User: What are the target and the starting design, and how do they fit together?

Advisor: The target is a PsbP C-terminal domain-containing protein from unclassified Deltaproteobacteria, possibly just one domain of it.

Target: MLAVVLSLVFTSTQLIAQNDGQPVVNDLLGVTVSPPEGWELVKLPGNDKSIASYRHAESGSQLEVIGTKLINSDMTQVFFDTFHQSLLGADFVEYSAATDTKIGAIDGKQTEYSFEHTGLKLRVVVFSFTKDDSAFLVIGYFEDAKRDTYYESLKSLVDQLKFS

Starting design: KKKKKKKKKKKKKKKAINKKEYKELLERMGENAKKIFKKYKKRIQKALSEGDRIAALLIFRELMQALFDVMKEFFDAIFAA

Predicted starting complex, target first:
Amino acid sequence: MLAVVLSLVFTSTQLIAQNDGQPVVNDLLGVTVSPPEGWELVKLPGNDKSIASYRHAESGSQLEVIGTKLINSDMTQVFFDTFHQSLLGADFVEYSAATDTKIGAIDGKQTEYSFEHTGLKLRVVVFSFTKDDSAFLVIGYFEDAKRDTYYESLKSLVDQLKFS
Amino acid sequence: KKKKKKKKKKKKKKKAINKKEYKELLERMGENAKKIFKKYKKRIQKALSEGDRIAALLIFRELMQALFDVMKEFFDAIFAA
Repeated sequence: MLAVVLSLVFTSTQLIAQNDGQPVVNDLLGVTVSPPEGWELVKLPGNDKSIASYRHAESGSQLEVIGTKLINSDMTQVFFDTFHQSLLGADFVEYSAATDTKIGAIDGKQTEYSFEHTGLKLRVVVFSFTKDDSAFLVIGYFEDAKRDTYYESLKSLVDQLKFS
Repeated sequence: KKKKKKKKKKKKKKKAINKKEYKELLERMGENAKKIFKKYKKRIQKALSEGDRIAALLIFRELMQALFDVMKEFFDAIFAA
């Protein structure tokens, strides 16, 4: 009885400690997402539409991969322009100019937004790109002061995406 | 020539939206985005006023997913038009 209870406690602790390393495969969008080192795979309660989402427990920073098939791949730039204009139209997001970037061999853009209230500032970093007929966003959510600390984890997530 | 003919036939089947229809759809999408921002902006501001930066980040993520959904609806409408 006592040995069984102790085994269950140790097993539960070991399972939490061993929750790392497994890629997330999305066959519909043909993408495999590798976890960045030190981040925990999570699921947002309710309507979570992320392909994969990760949290850094100490900072509360988050990374996520989302995507959708486009009905018309010629509309790729319109799709991203629309997303950008939606964020700018709300008055509480500060935009920075999009910069050209590479996701492996894929051309894409990096854009940043911020929101401030009561002296507290949040930062969102967005990578946007198209692969075949799908549009992807890879997003990091940070406190502004911690953006530079955790940006490399976001970049690692982006750089390790695999497409099939 | 066969490849170009196939491409033109496929483009012929797709309905091209005119600039007026596109602008009207974009404006409607913008109004939907304003409603989403109004809902989530208040929640983010409340969390920040309480010093709960982690909750604010979670709510910000929810906002981005909601905007992504509105964009998908907009693009579905463009294809249907």

The 81-residue minibinder lays two helices against the target. Its second helix puts Phe60, Met64, Leu67, Phe68 and Met71 on a hydrophobic surface formed by target strands and the helix bearing Phe79, Phe83 and Leu87. Binder Arg61 and Gln65 meet a polar patch around target Glu64. However plausible, all structures and binding effects here are computed, not measured.

User: What do Lys14Tyr and Gln65Glu do to the binder?

Advisor: The pair is predicted to be harmful, so the starting design remains the parent, the best so far. Gln65 hydrogen-bonds to target Asp48, Ser50 and Glu64. Glutamate bonds to target Asn47 instead and brings negative charge near Glu64, a plausible penalty. Position 14 makes no steady contact either way, and the pose shifts.

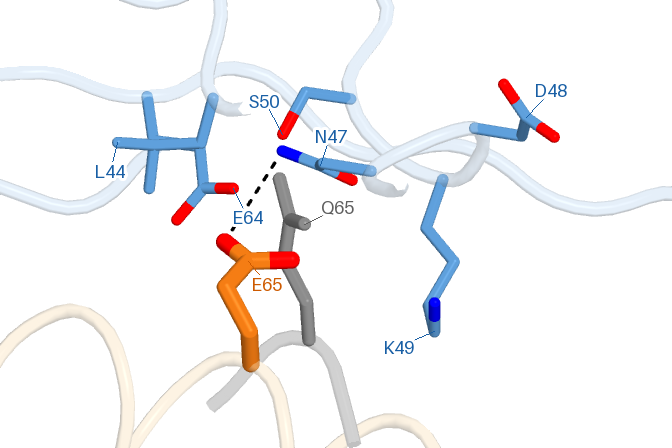
Gln65Glu near target Asn47 and Glu64, with the old side chain gray, the new one orange and target residues blue. Each close-up shows one of several predicted models, with close polar atoms joined by dashes; the text goes by what most predictions agree on, which may be fewer bonds.

User: And Ala56Leu with Gln65His?

Advisor: This mutant is predicted to be beneficial and becomes the parent. Ala56 only grazes target Leu122, whereas leucine packs against Leu120. His65 keeps a hydrogen bond to target Glu64, adds bonds to Asn47 and the Lys49 backbone, and contacts Leu44, all without negative charge. The pose shifts too, and neither swap can take sole credit.

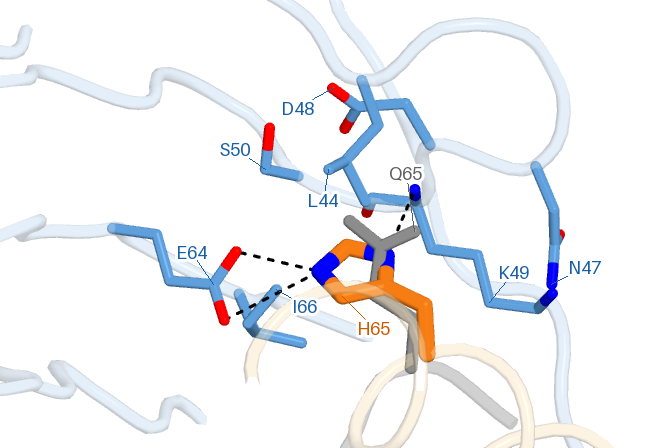
Gln65His among target Leu44, Asn47, Lys49 and Glu64.

User: What about Lys34Glu?

Advisor: It is predicted to be neutral, and the parent stays. A salt bridge to target Asp91 gives way to a faint touch on Gly89, suggesting that the bridge contributes little.

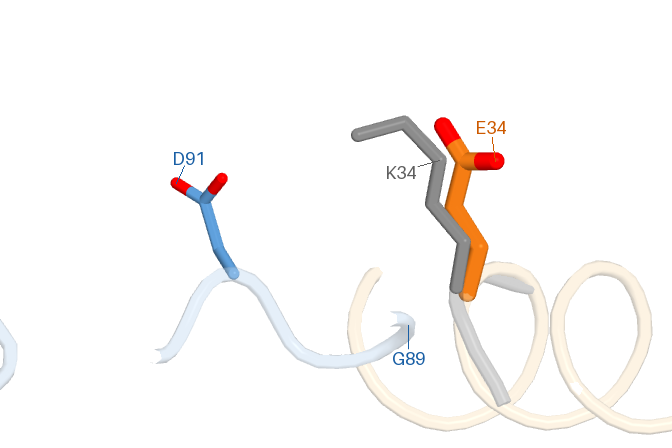
Lys34Glu beside target Gly89 and Asp91.

User: How does Gly30Ala fare?

Advisor: The added methyl is predicted to be harmless, but is not kept. Both residues merely brush Gln85 and Gly89 on the target helix.

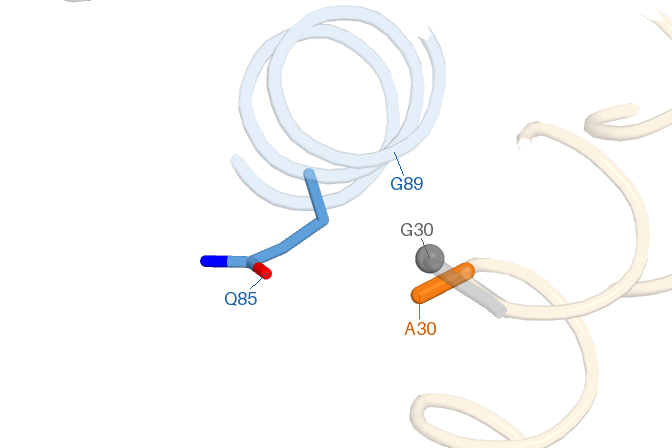
Gly30Ala near target Gln85 and Gly89.

User: And Met71Val?

Advisor: That swap is predicted to be helpful and is carried forward. Both side chains contact target Phe79, Thr82 and Phe83, so their partners don't explain the gain. The shorter valine may let neighbors settle, since binder Leu67 now reaches target Leu87.

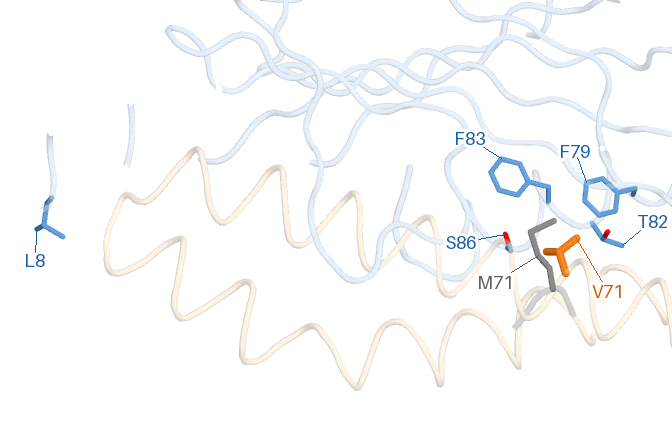
Met71Val against target Phe79, Thr82 and Phe83.

User: What happens with Ala33Gly and Met64Ile?

Advisor: Together they are predicted to be beneficial, giving a new parent. Gly33 loosens alanine's contact with target Ser86 and Gly89. Ile64 retains target Phe83, Leu87 and Tyr141 while trading Ile139 for Phe92 and Val124. A branched side chain may fill this hydrophobic pocket better, though its effect isn't isolated.

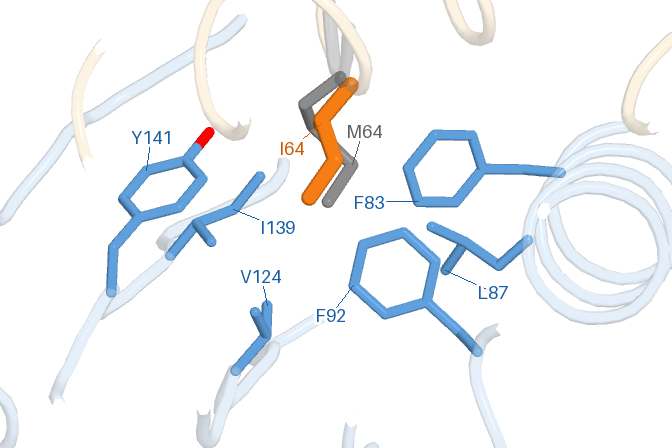
Met64Ile among target Phe83, Leu87, Phe92, Val124 and Tyr141.

User: How about Met29Thr with Phe68Val?

Advisor: The combination is predicted to be neutral and is set aside. Thr29 adds target Gln85 and Ser86 to methionine's contact with Thr82. The small Val68 keeps target Ile66 and Phe83 but loses Lys49, Thr68, Phe79 and Leu137. Gains and losses may cancel.

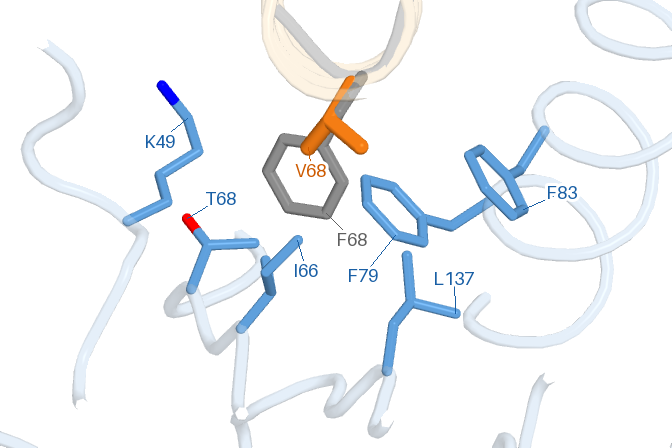
Phe68Val near target Ile66, Phe79, Phe83 and Leu137.

User: What does Ile44Val do?

Advisor: It is predicted to be harmless, leaving the parent in place. Ile44 has no steady partner in the parent, while valine reaches target Phe115, apparently to little effect.

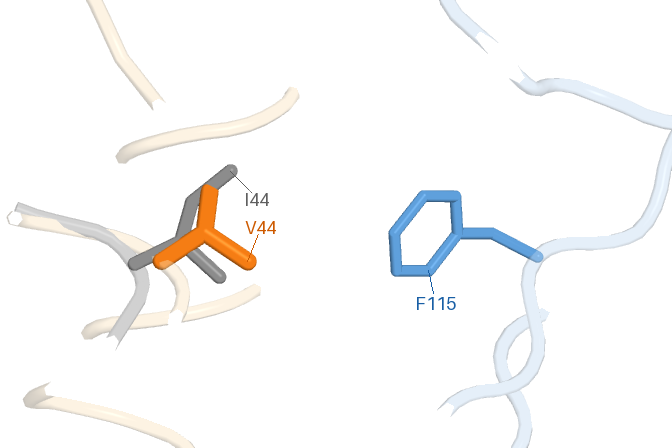
Ile44Val beside target Phe115.

User: And Asp69Tyr with Phe79His?

Advisor: These swaps are predicted to be deleterious and are dropped. Tyr69 contacts target Ile66 and bonds to the Lys49 backbone, but forfeits aspartate's salt bridge with that lysine. His79 keeps target Asn72 and gains Ile71, yet leaves Met75 and Val78, which phenylalanine covers. Either the lost charge pair or the lost hydrophobic cover could be responsible.

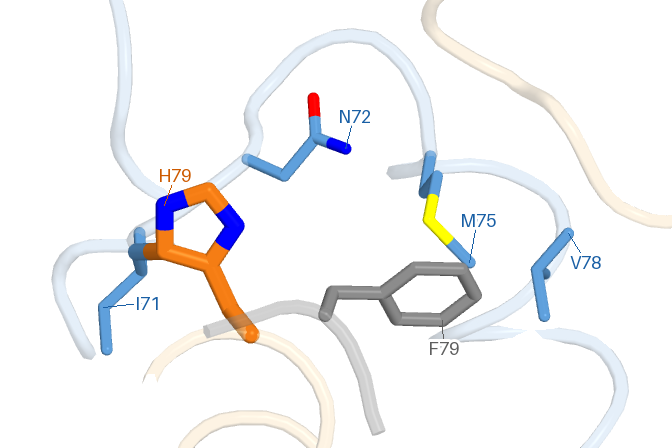
Phe79His near target Ile71, Asn72, Met75 and Val78.

User: What about Lys34Met and Ala80Glu?

Advisor: This mutant is predicted to be neutral, so the parent holds. Position 34 now bonds to target Gly89 backbone to backbone, which methionine does as readily as lysine. Position 80 only skims target Ile71 with either residue.

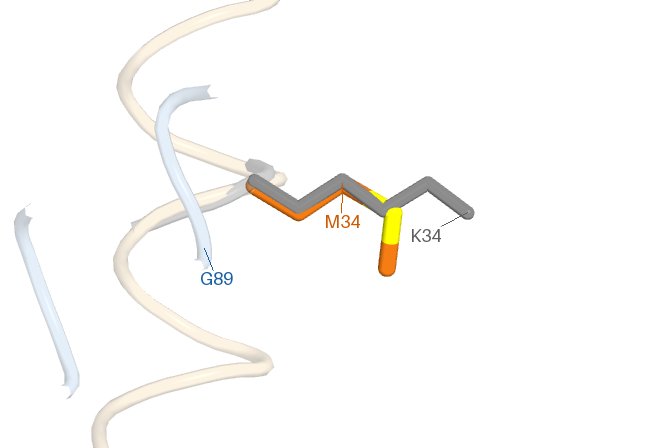
Lys34Met beside target Gly89.

User: How do Ile17Leu and Leu67Phe fare?

Advisor: They are predicted to be harmless and are not adopted. Position 17 stays at the fringe, near target Val78. Phe67 adds target Phe83 to leucine's partners Ser86, Leu87 and Ala90, but binder Ile64 loses target Phe92, possibly offsetting that.

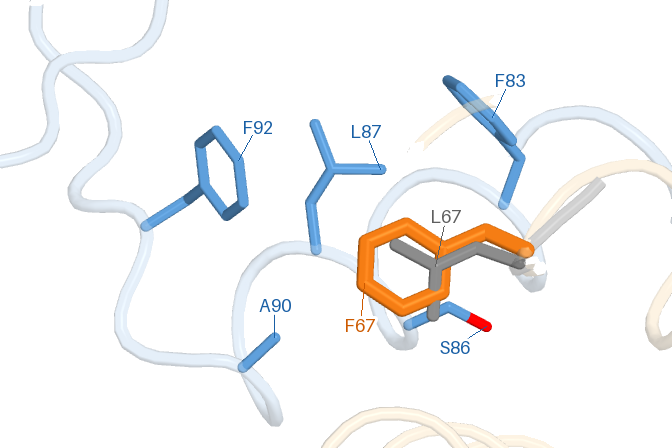
Leu67Phe against target Phe83, Ser86, Leu87 and Ala90.

User: And Leu26Ile with Phe37Leu?

Advisor: The pair is predicted to be neutral, and the parent is unchanged. Both positions stay hydrophobic and keep their partners: target Asp81, Thr82 and Gln85 for position 26, and Ala90, Asp91 and Phe115 for position 37.

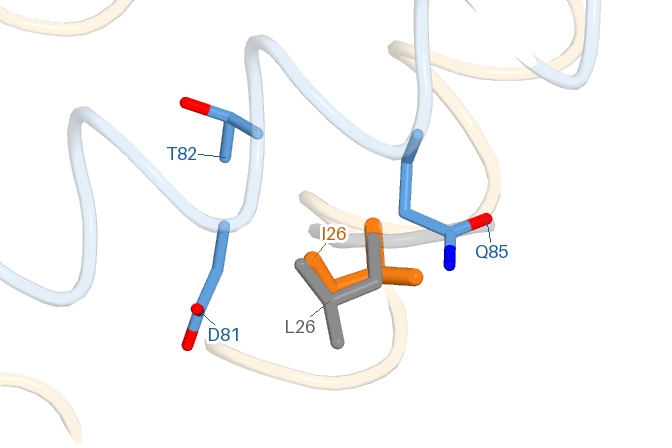
Leu26Ile beside target Asp81, Thr82 and Gln85.

User: What does Leu48Ala do?

Advisor: The trim is predicted to be harmless, though it isn't kept. Leucine rests on target Leu120, while alanine only grazes His117, Thr118 and Leu120. Binder Leu56 also covers target Leu120, perhaps making this contact dispensable.

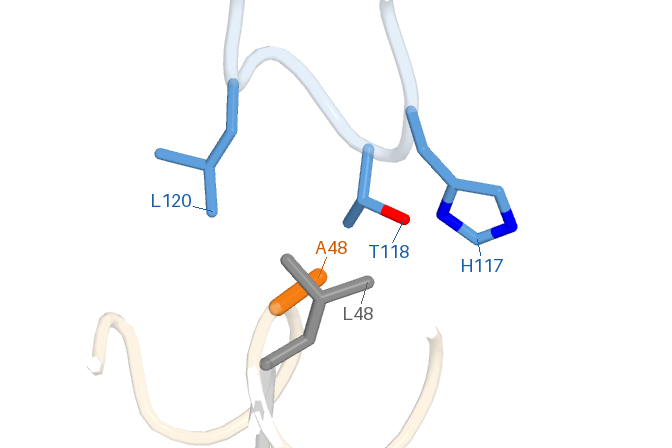
Leu48Ala near target His117, Thr118 and Leu120.

User: How about Lys14Glu with Phe60Leu?

Advisor: The result is predicted to be neutral, and the parent stands. Glu14 loses lysine's faint contact with target Asn72 and Asp74. Leu60 gives up target Leu120 but holds Phe92, Phe115 and Leu122, so a smaller hydrophobe seems sufficient.

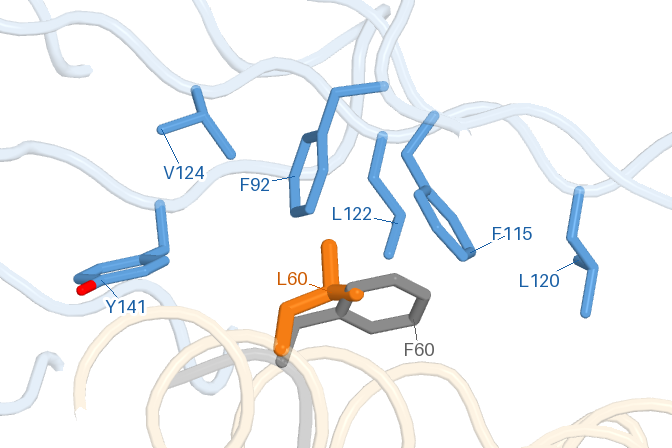
Phe60Leu among target Phe92, Phe115, Leu120 and Leu122.

User: And Leu58Ser with Phe75Arg?

Advisor: That mutant is predicted to be harmful and is discarded. Ser58 hydrogen-bonds to target Gln62, which leucine hardly touches. Arg75 bonds to the target's Lys69 backbone but abandons phenylalanine's packing against Leu70, Ile71, Asn72, Met75 and Phe79. Uncovering that largely hydrophobic patch is the likelier cause.

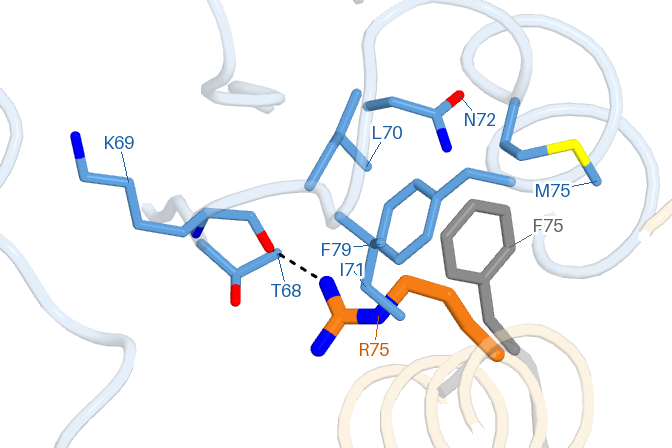
Phe75Arg near target Lys69, Leu70, Ile71, Met75 and Phe79.

User: What happens with Gly30Lys?

Advisor: It is predicted to be neutral and is left out. Lysine lies against target Gln85 and Leu88, where glycine makes little contact. Since alanine also changes little, this edge position appears permissive.

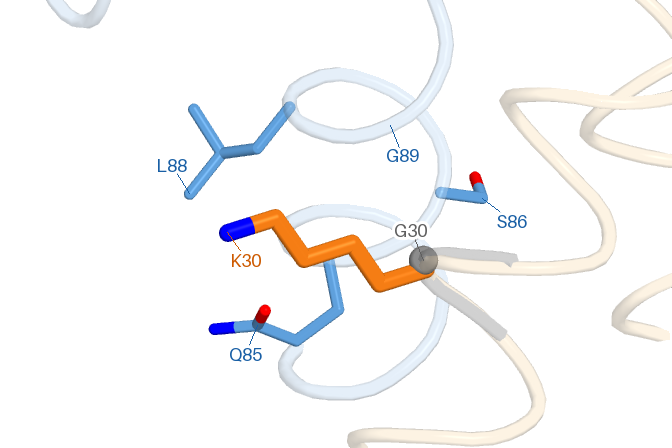
Gly30Lys beside target Gln85 and Leu88.

User: What about Phe37Leu with Val71Met?

Advisor: Together they are predicted to be harmless, and the parent remains. Leu37 again keeps phenylalanine's partners, and Met71 meets target Phe79, Thr82 and Phe83 just as valine does. Valine's earlier advantage may therefore depend on the surrounding residues.

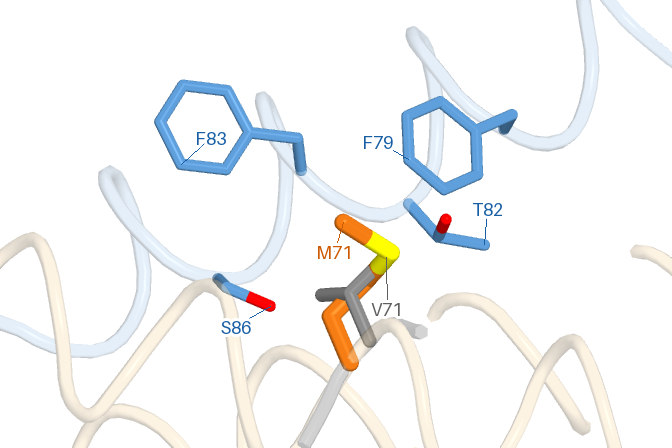
Val71Met against target Phe79, Thr82 and Phe83.

User: And Phe60Tyr with Arg61Gln?

Advisor: These are predicted to be neutral and are not carried forward. Tyr60 trades target Phe92 and Leu120 for a hydrogen bond to His117. Gln61 loses target Leu44, keeps the bond to Ser53 and bonds to Glu64 instead of Gln62, so positive charge seems optional here.

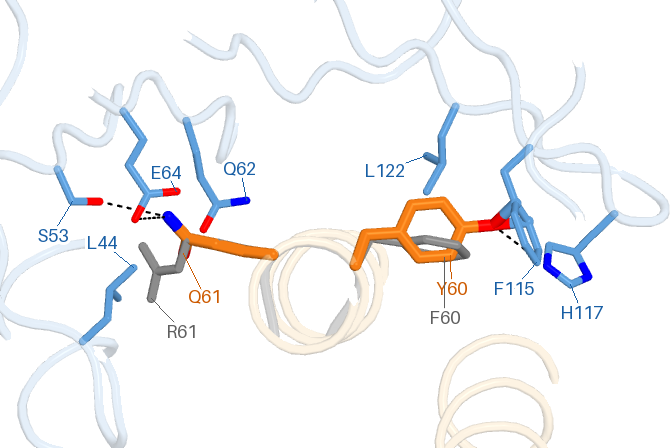
Arg61Gln and Phe60Tyr near target Ser53, Gln62, Glu64, Phe115 and His117.

User: Which design comes out best?

Advisor: The one carrying Ala33Gly, Ala56Leu, Met64Ile, Gln65His and Met71Val. It is predicted to be far better than the start, with a confidently modelled interface.

Final design: KKKKKKKKKKKKKKKAINKKEYKELLERMGENGKKIFKKYKKRIQKALSEGDRIALLLIFRELIHALFDVVKEFFDAIFAA

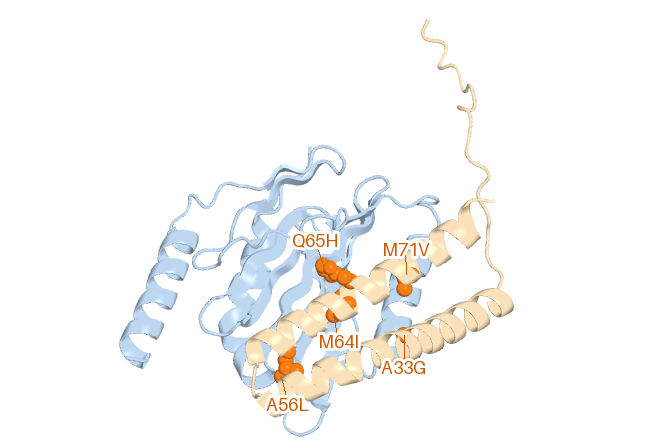
The final complex, with the target pale blue, the binder pale orange and side chains that differ from the start as orange spheres.

User: So what does this target want from a binder?

Advisor: The predictions favor a hydrophobic face on the binder's second helix: Leu56 on target Leu120, Ile64 among target Phe83, Leu87 and Phe92, and Val71 against target Phe79 and Phe83. Binder positions 60, 67 and 68 complete that face and appear to accept different sizes. At the helix end, Phe75 and Phe79 are favored over the patch around target Met75.

On the polar side, the predictions favor hydrogen-bond donors at binder positions 61 and 65 near target Glu64, and Asp69 facing target Lys49. Binder positions 30, 34, 44 and 48 look tolerant. They argue against an acid at 65, polar replacements for binder Phe75 or Phe79, and losing Asp69, though each of those warnings comes from a mutant with two swaps.